Target, an SbsA Ig-like domain-containing protein from a Chloroflexota bacterium: MLLGHGPTVLSFDVVPTAPGYQVRVKFDADLRPETVTTDTIKVRDSDGKLVISQIAFDPDNHTATLTLTLRPGSTYQLVVTTGVTDVNGVTMADEYHASLVISG

Starting design, an 80-residue minibinder: MPKYSLEFDSKNRTFRVYTEDGDLFFEATFKSLKIKREGDDLNITFFGFKKGAPPKSIFLLKEEAKKFLKGLEKFLEENQ

The site centred on the target strand from Ser53 to Ile55, whose backbone paired with the binder's fifth strand. Around it the target offered a nonpolar stretch from Leu50 to Ile52, a polar loop from Thr37 to Asp39, and a patch formed by Pro33, Phe57 and Pro59. All structures and outcomes here were computed, and none was confirmed by experiment. Below, residues belong to the binder unless assigned to the target.

The first mutant combined Tyr4Phe, Asp23Leu and Lys56Gln. In the loops, Tyr4 touched target Ile52 and hydrogen-bonded to target Thr69, while Asp23 met target Pro19. Lys56, in the fifth strand, grazed target Ile55. The set was predicted to be advantageous and became the baseline. Phe4 packed against both of tyrosine's partners, and Leu23 against target Ala18. Nonpolar side chains may have suited these surfaces, though no mutation was isolated.

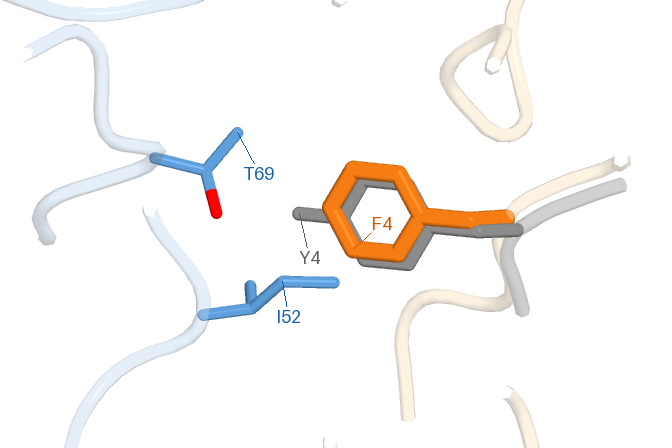
Tyr4Phe beside target Ile52 and Thr69, with the old side chain gray, the new one orange and target residues blue. Here and below, any dashes link polar atoms that lie close in one sampled model; a bond that most other predictions lack is treated as absent in the text.

Phe4Tyr, Pro54Trp and Gln56Phe came next. Pro54 sat in a loop against target Pro33, Phe57 and Pro59, while Gln56 only brushed target Ile55. This mutant badly underperformed in silico. Tyr4 regained its hydrogen bond and Trp54 reached the same patch as proline, so the contacts did not explain the loss. Proline's rigid ring may have helped shape the loop.

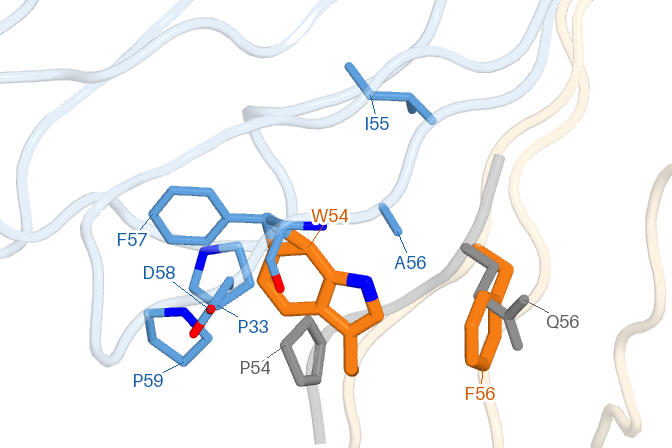
Pro54Trp and Gln56Phe near target Pro33, Ile55, Phe57 and Pro59.

Phe4Gly and Leu23Phe altered the loop contacts with target Ile52, Thr69 and Ala18, while Lys36Glu replaced a third-strand residue salt-bridged to target Asp39. Together they were predicted to destabilize the complex severely, and no reliable binding mode emerged. Lost packing at position 4 and repulsion between the two carboxylates were both plausible causes.

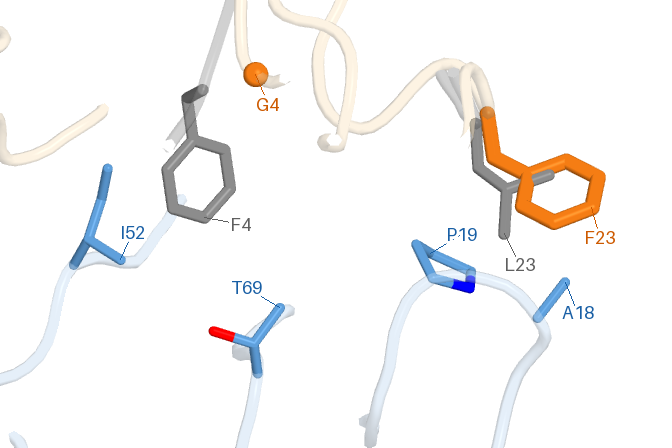
Phe4Gly and Leu23Phe laid onto the baseline pose, with target Ala18, Pro19, Ile52 and Thr69.

The fourth mutant carried Phe25Arg, Ile58Met and Phe59Leu. Phe25, in the third strand, lay across target Ser53, Gln54 and Thr67 to Thr69. In the fifth, Ile58 touched target Gln54, and Phe59 covered target Thr38, Leu50 and Val51. The changes were expected to reduce affinity sharply, and the binder's placement became uncertain. Burying a charge while reshaping two other packing residues was probably costly.

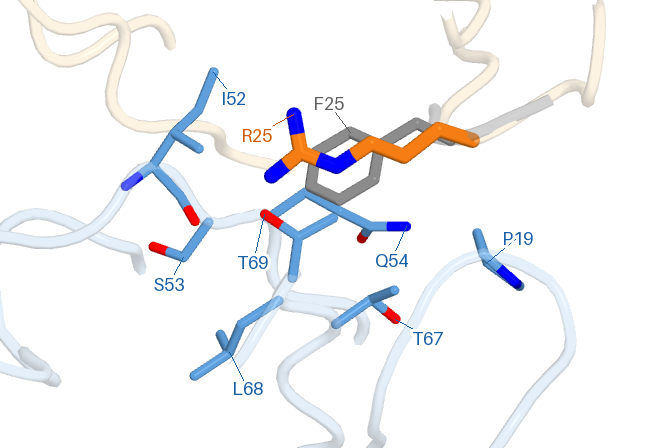
Phe25Arg on the baseline pose, among target Ile52 to Gln54 and Thr67 to Thr69.

Phe4Pro, Phe25Tyr and Ile58Val changed the ring on target Ile52 and two residues adjoining target Gln54. The prediction was strongly damaging, with no dependable pose. Tyrosine adds only a hydroxyl and valine removes only one carbon, but close packing may have accommodated neither. Proline could also have distorted its loop.

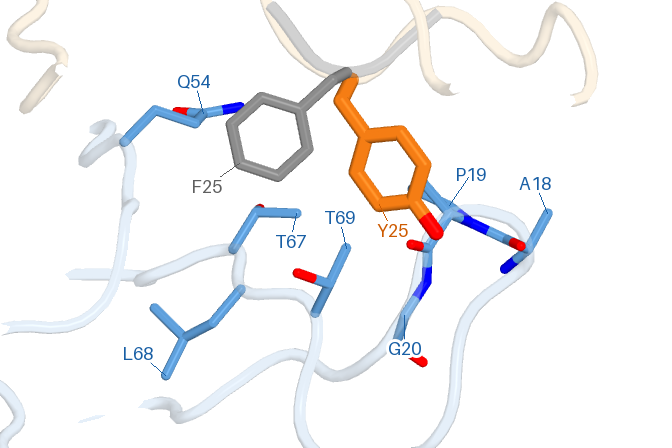
Phe25Tyr on the baseline pose, near target Pro19, Gln54 and Thr67 to Thr69.

Phe26Tyr, Phe59Trp and Glu64Asp involved a third-strand contact with target Gln54, the ring on target Leu50 and Val51, and a helix residue grazing target Ile52. In silico the mutant fell far below the baseline and could not be placed with confidence. The indole was perhaps a poor fit for the space that phenylalanine had filled.

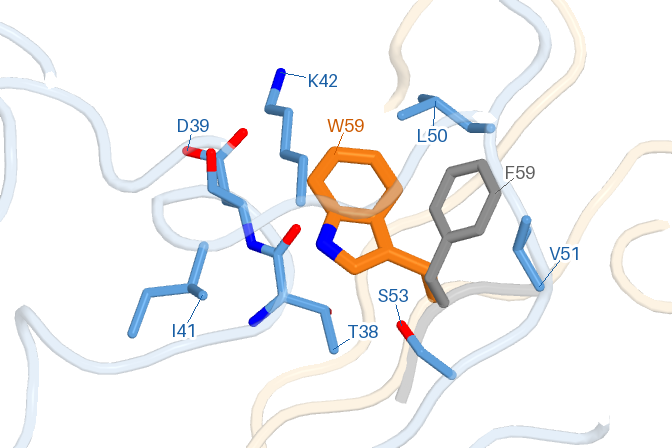
Phe59Trp on the baseline pose, near target Thr38, Leu50, Val51 and Ser53.

Leu23Asn, Phe26Met and Glu38Val followed. Leu23 touched target Ala18, and Phe26 target Gln54. Glu38, in the third strand, formed a salt bridge with target Lys42 but also lay near target Asp39. The mutations were predicted to be tolerated, without gain, and were not kept. Asn23 hydrogen-bonded to the backbone of target Ala18, Met26 retained its predecessor's contact, and Val38 made no steady one. Losing an attraction and a repulsion together may have roughly cancelled out.

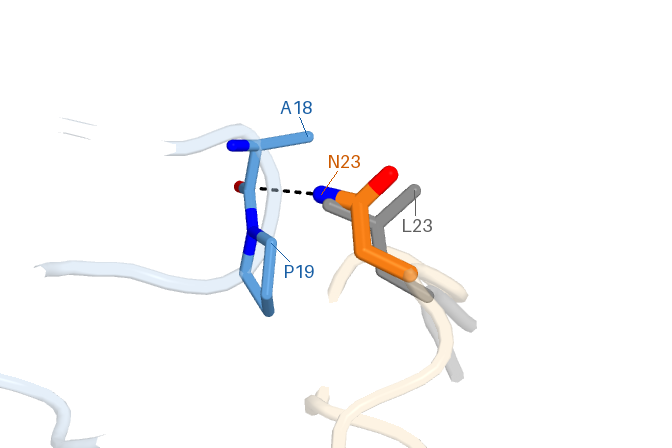
Leu23Asn beside target Ala18 and Pro19.

The eighth mutant introduced Ala28Val, Thr45Ile and Leu61Pro. Ala28, in the third strand, had no steady partner. Thr45, in the fourth, skimmed target Thr37, and the loop residue Leu61 scarcely reached target Leu50 and Ile52. Expected to enhance affinity, this mutant became the new baseline. Ile45 now packed against target Thr37 and Pro61 against target Ile52, while Val28 still lacked a partner and Leu23 left target Ala18. Firming up marginal contacts probably helped, although the credit could not be divided.

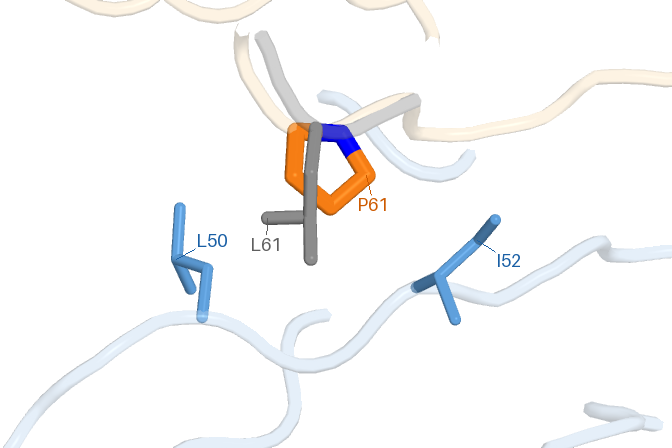
Leu61Pro beside target Leu50 and Ile52.

Phe4Tyr, Phe25Leu and Glu38Lys changed two rings that touched target Ile52 and Thr69, along with the salt bridge to target Lys42. The predicted effect was neutral, and the baseline stood. Leu25 packed against target Pro19, Leu68 and Thr69, and Lys38 faced a like charge. Neighbours may have compensated: Phe26 gained target Ser53 and Thr67, and Glu27 took over the backbone hydrogen bond to target Gln54 from position 25.

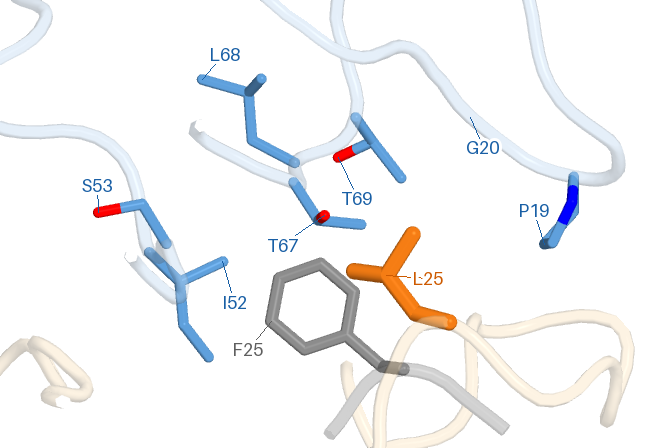
Phe25Leu near target Pro19, Ile52, Leu68 and Thr69.

Phe4Leu, Glu38Asp and Pro54Glu acted on the contacts with target Ile52, target Lys42 and the patch around target Pro33, respectively. The combination was predicted to be severely damaging and gave no trustworthy pose. A flexible, charged glutamate seemed ill suited to a patch made of nonpolar rings.

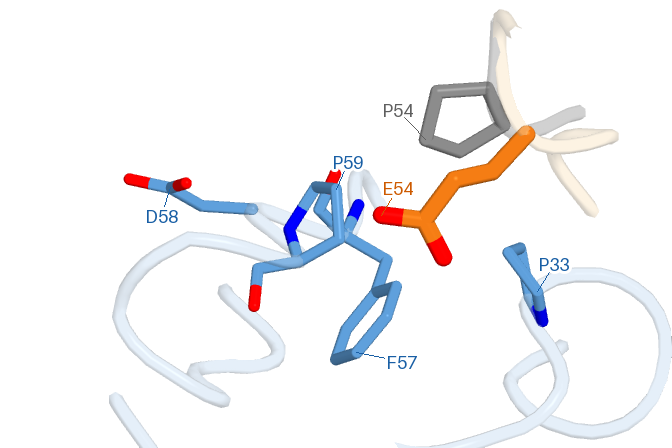
Pro54Glu on the baseline pose, with target Pro33, Phe57, Asp58 and Pro59.

Phe4Thr, Leu23Ile and Ile58Phe were tried together. Phe4 rested on target Ile52, Leu23 now met target Pro19, and Ile58 touched target Gln54 while its backbone bonded to target Thr38. A large loss of affinity was predicted, with the binding geometry unresolved. A bulky ring at position 58 may have crowded the paired strands.

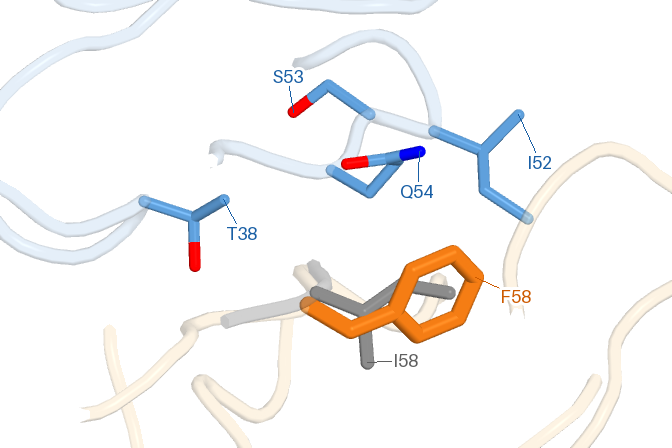
Ile58Phe on the baseline pose, with target Thr38 and Ile52 to Gln54.

Met1Ser, Phe4Lys and Leu23Tyr changed the unengaged first residue and the loop contacts with target Ile52, Thr69 and Pro19. This mutant underperformed in silico. Lys4 still touched target Ile52 and hydrogen-bonded to target Thr69, and Tyr23 stayed on target Pro19, but Phe25 lost target Thr69. Lysine was possibly a poorer packing partner than an aromatic ring.

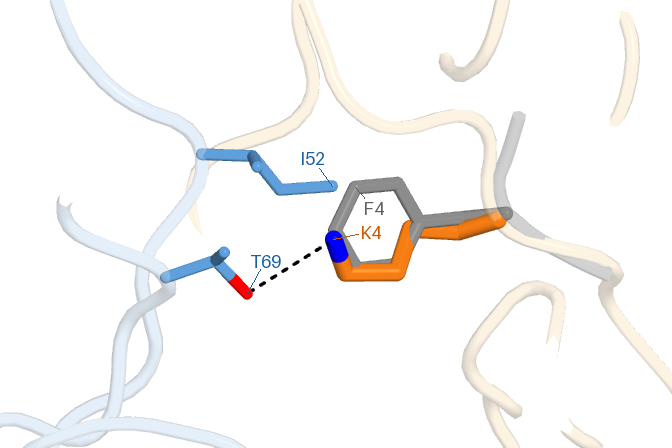
Phe4Lys beside target Ile52 and Thr69.

Thr29Ile, Gln56Lys and Glu77Lys fell in the third strand, fifth strand and helix. Of the old residues, only Gln56 approached the target, lightly, at its Ile55. Affinity was expected to stay about the same, and the mutations were not adopted. The contacts were also unchanged, suggesting that these side chains contributed little to recognition.

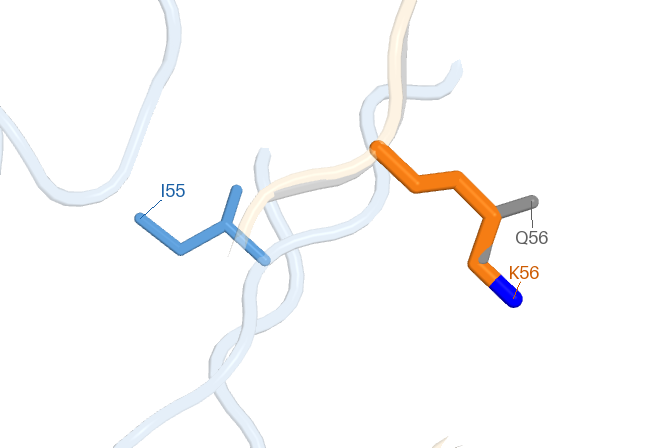
Gln56Lys beside target Ile55.

Phe4Ile, Leu23Asp and Ile58Leu replaced side chains lying against target Ile52 and Thr69, target Pro19 and target Gln54, respectively. They were predicted to destabilize the complex. Ile4 no longer reached target Thr69, and Leu58 made only glancing contacts, without the backbone hydrogen bond to target Thr38. Asp23 kept target Pro19. Isoleucine's β-branching, which favors extended strands, may have mattered at position 58.

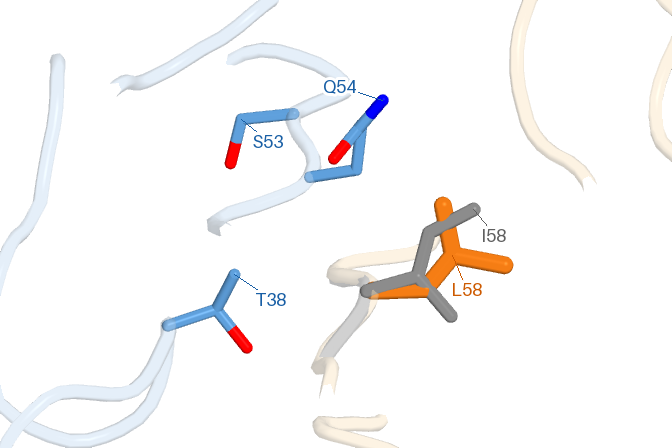
Ile58Leu near target Thr38, Ser53 and Gln54.

In the next mutant, Lys36His and Pro54Leu accompanied Ser57Asn. Lys36 paired with target Asp39, and Pro54 occupied the patch around target Pro33. Ser57, in the fifth strand, nestled against target Thr37 and Thr38 and hydrogen-bonded to the target backbone at Thr38 and Ile55. The computed outcome was highly damaging, leaving no credible pose. Asparagine may have been too large for serine's niche, though either companion could have contributed.

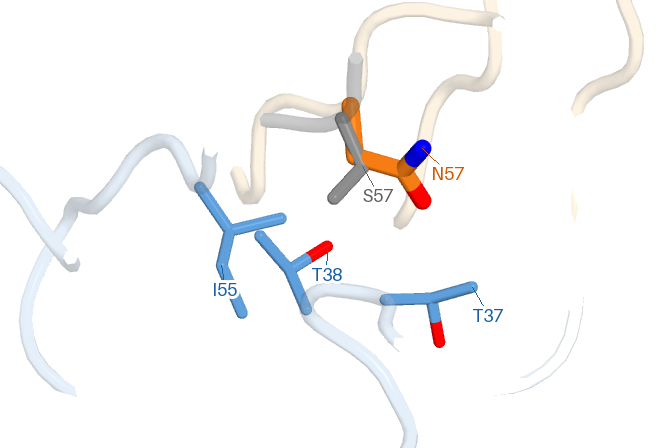
Ser57Asn near target Thr37, Thr38 and Ile55.

Leu24His, Phe59Gln and Glu64Gly changed two faint contacts, with target Pro19 and Ile52, and the ring spanning target Thr38 and Leu50 to Ile52. Marked destabilization was predicted, and the binder found no convincing position. A polar amide probably could not replace phenylalanine on that largely nonpolar surface, and glycine may have weakened the helix.

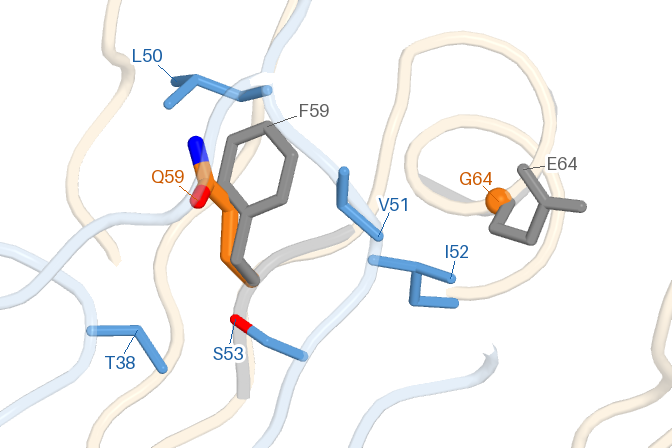
Phe59Gln and Glu64Gly on the baseline pose, with target Thr38 and Leu50 to Ser53.

Phe4Leu, Glu38Ile and Ser57Glu revisited the contacts with target Ile52, Lys42 and Thr38. The mutant underperformed by a wide margin in silico, with its pose in doubt. Because position 38 had accepted valine and lysine, suspicion fell on the other two mutations, particularly the long, charged side chain in serine's place.

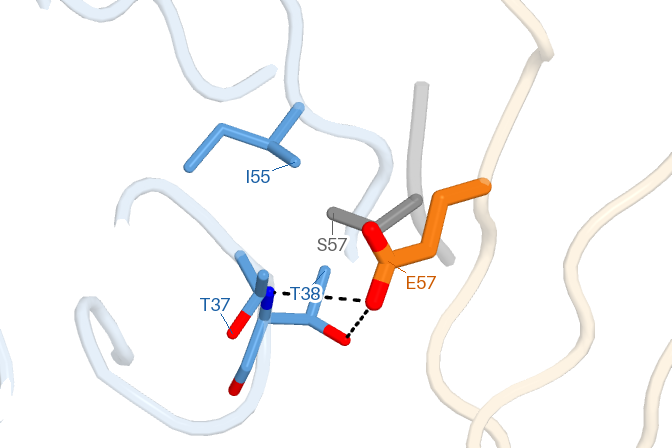
Ser57Glu near target Thr37, Thr38 and Ile55.

Phe26Tyr, Ile45Lys and Phe59Leu altered the packing on target Gln54, target Thr37 and the stretch around target Val51. Affinity was expected to drop steeply, and no reliable complex was obtained. Every mutant that replaced Phe59 had fared similarly, suggesting a need for its size and shape, although it was never changed alone.

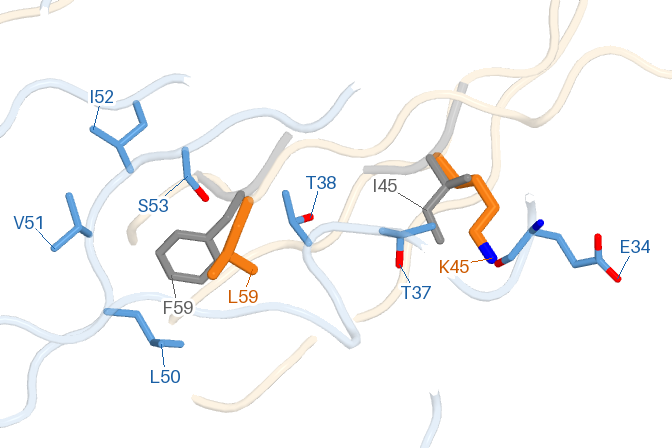
Phe59Leu and Ile45Lys on the baseline pose, near target Thr37, Thr38 and Leu50 to Ser53.

The best design was the eighth mutant, which carried Tyr4Phe, Asp23Leu, Ala28Val, Thr45Ile, Lys56Gln and Leu61Pro. It far outperformed the starting design in silico, and its interface was predicted with confidence.

Final design: MPKFSLEFDSKNRTFRVYTEDGLLFFEVTFKSLKIKREGDDLNIIFFGFKKGAPPQSIFLPKEEAKKFLKGLEKFLEENQ

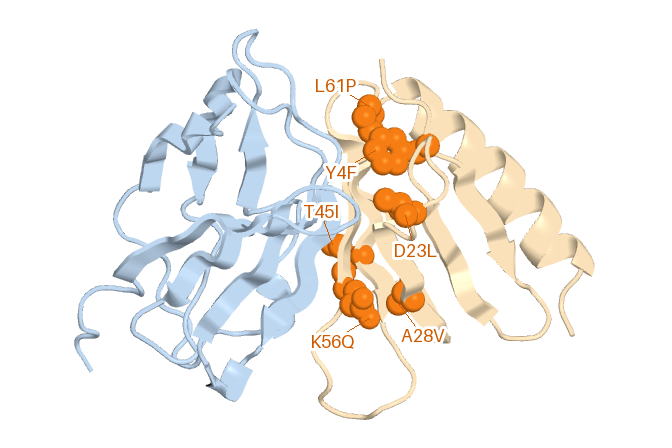
The final complex, with the target pale blue, the binder pale orange and side chains that differ from the start as orange spheres.

The predictions favored a binder strand paired with target Ser53 to Ile55, bearing a small hydrogen-bonding serine at position 57, isoleucine at 58 and phenylalanine at 59. Around it they favored Pro54 on the target's patch of rings, an aromatic residue at 4 against target Ile52, and nonpolar side chains at 25 and 26. Ile45 and Pro61 added packing as part of an advantageous set, and Lys36 opposite target Asp39 appeared worth keeping. Positions 23, 38 and 56 accepted some variety. Because mutations always came in groups, these preferences remained inferences. The changes the predictions argued against were added bulk at 57, reshaped side chains at 54, 58 or 59, and charges placed on the target's nonpolar surfaces.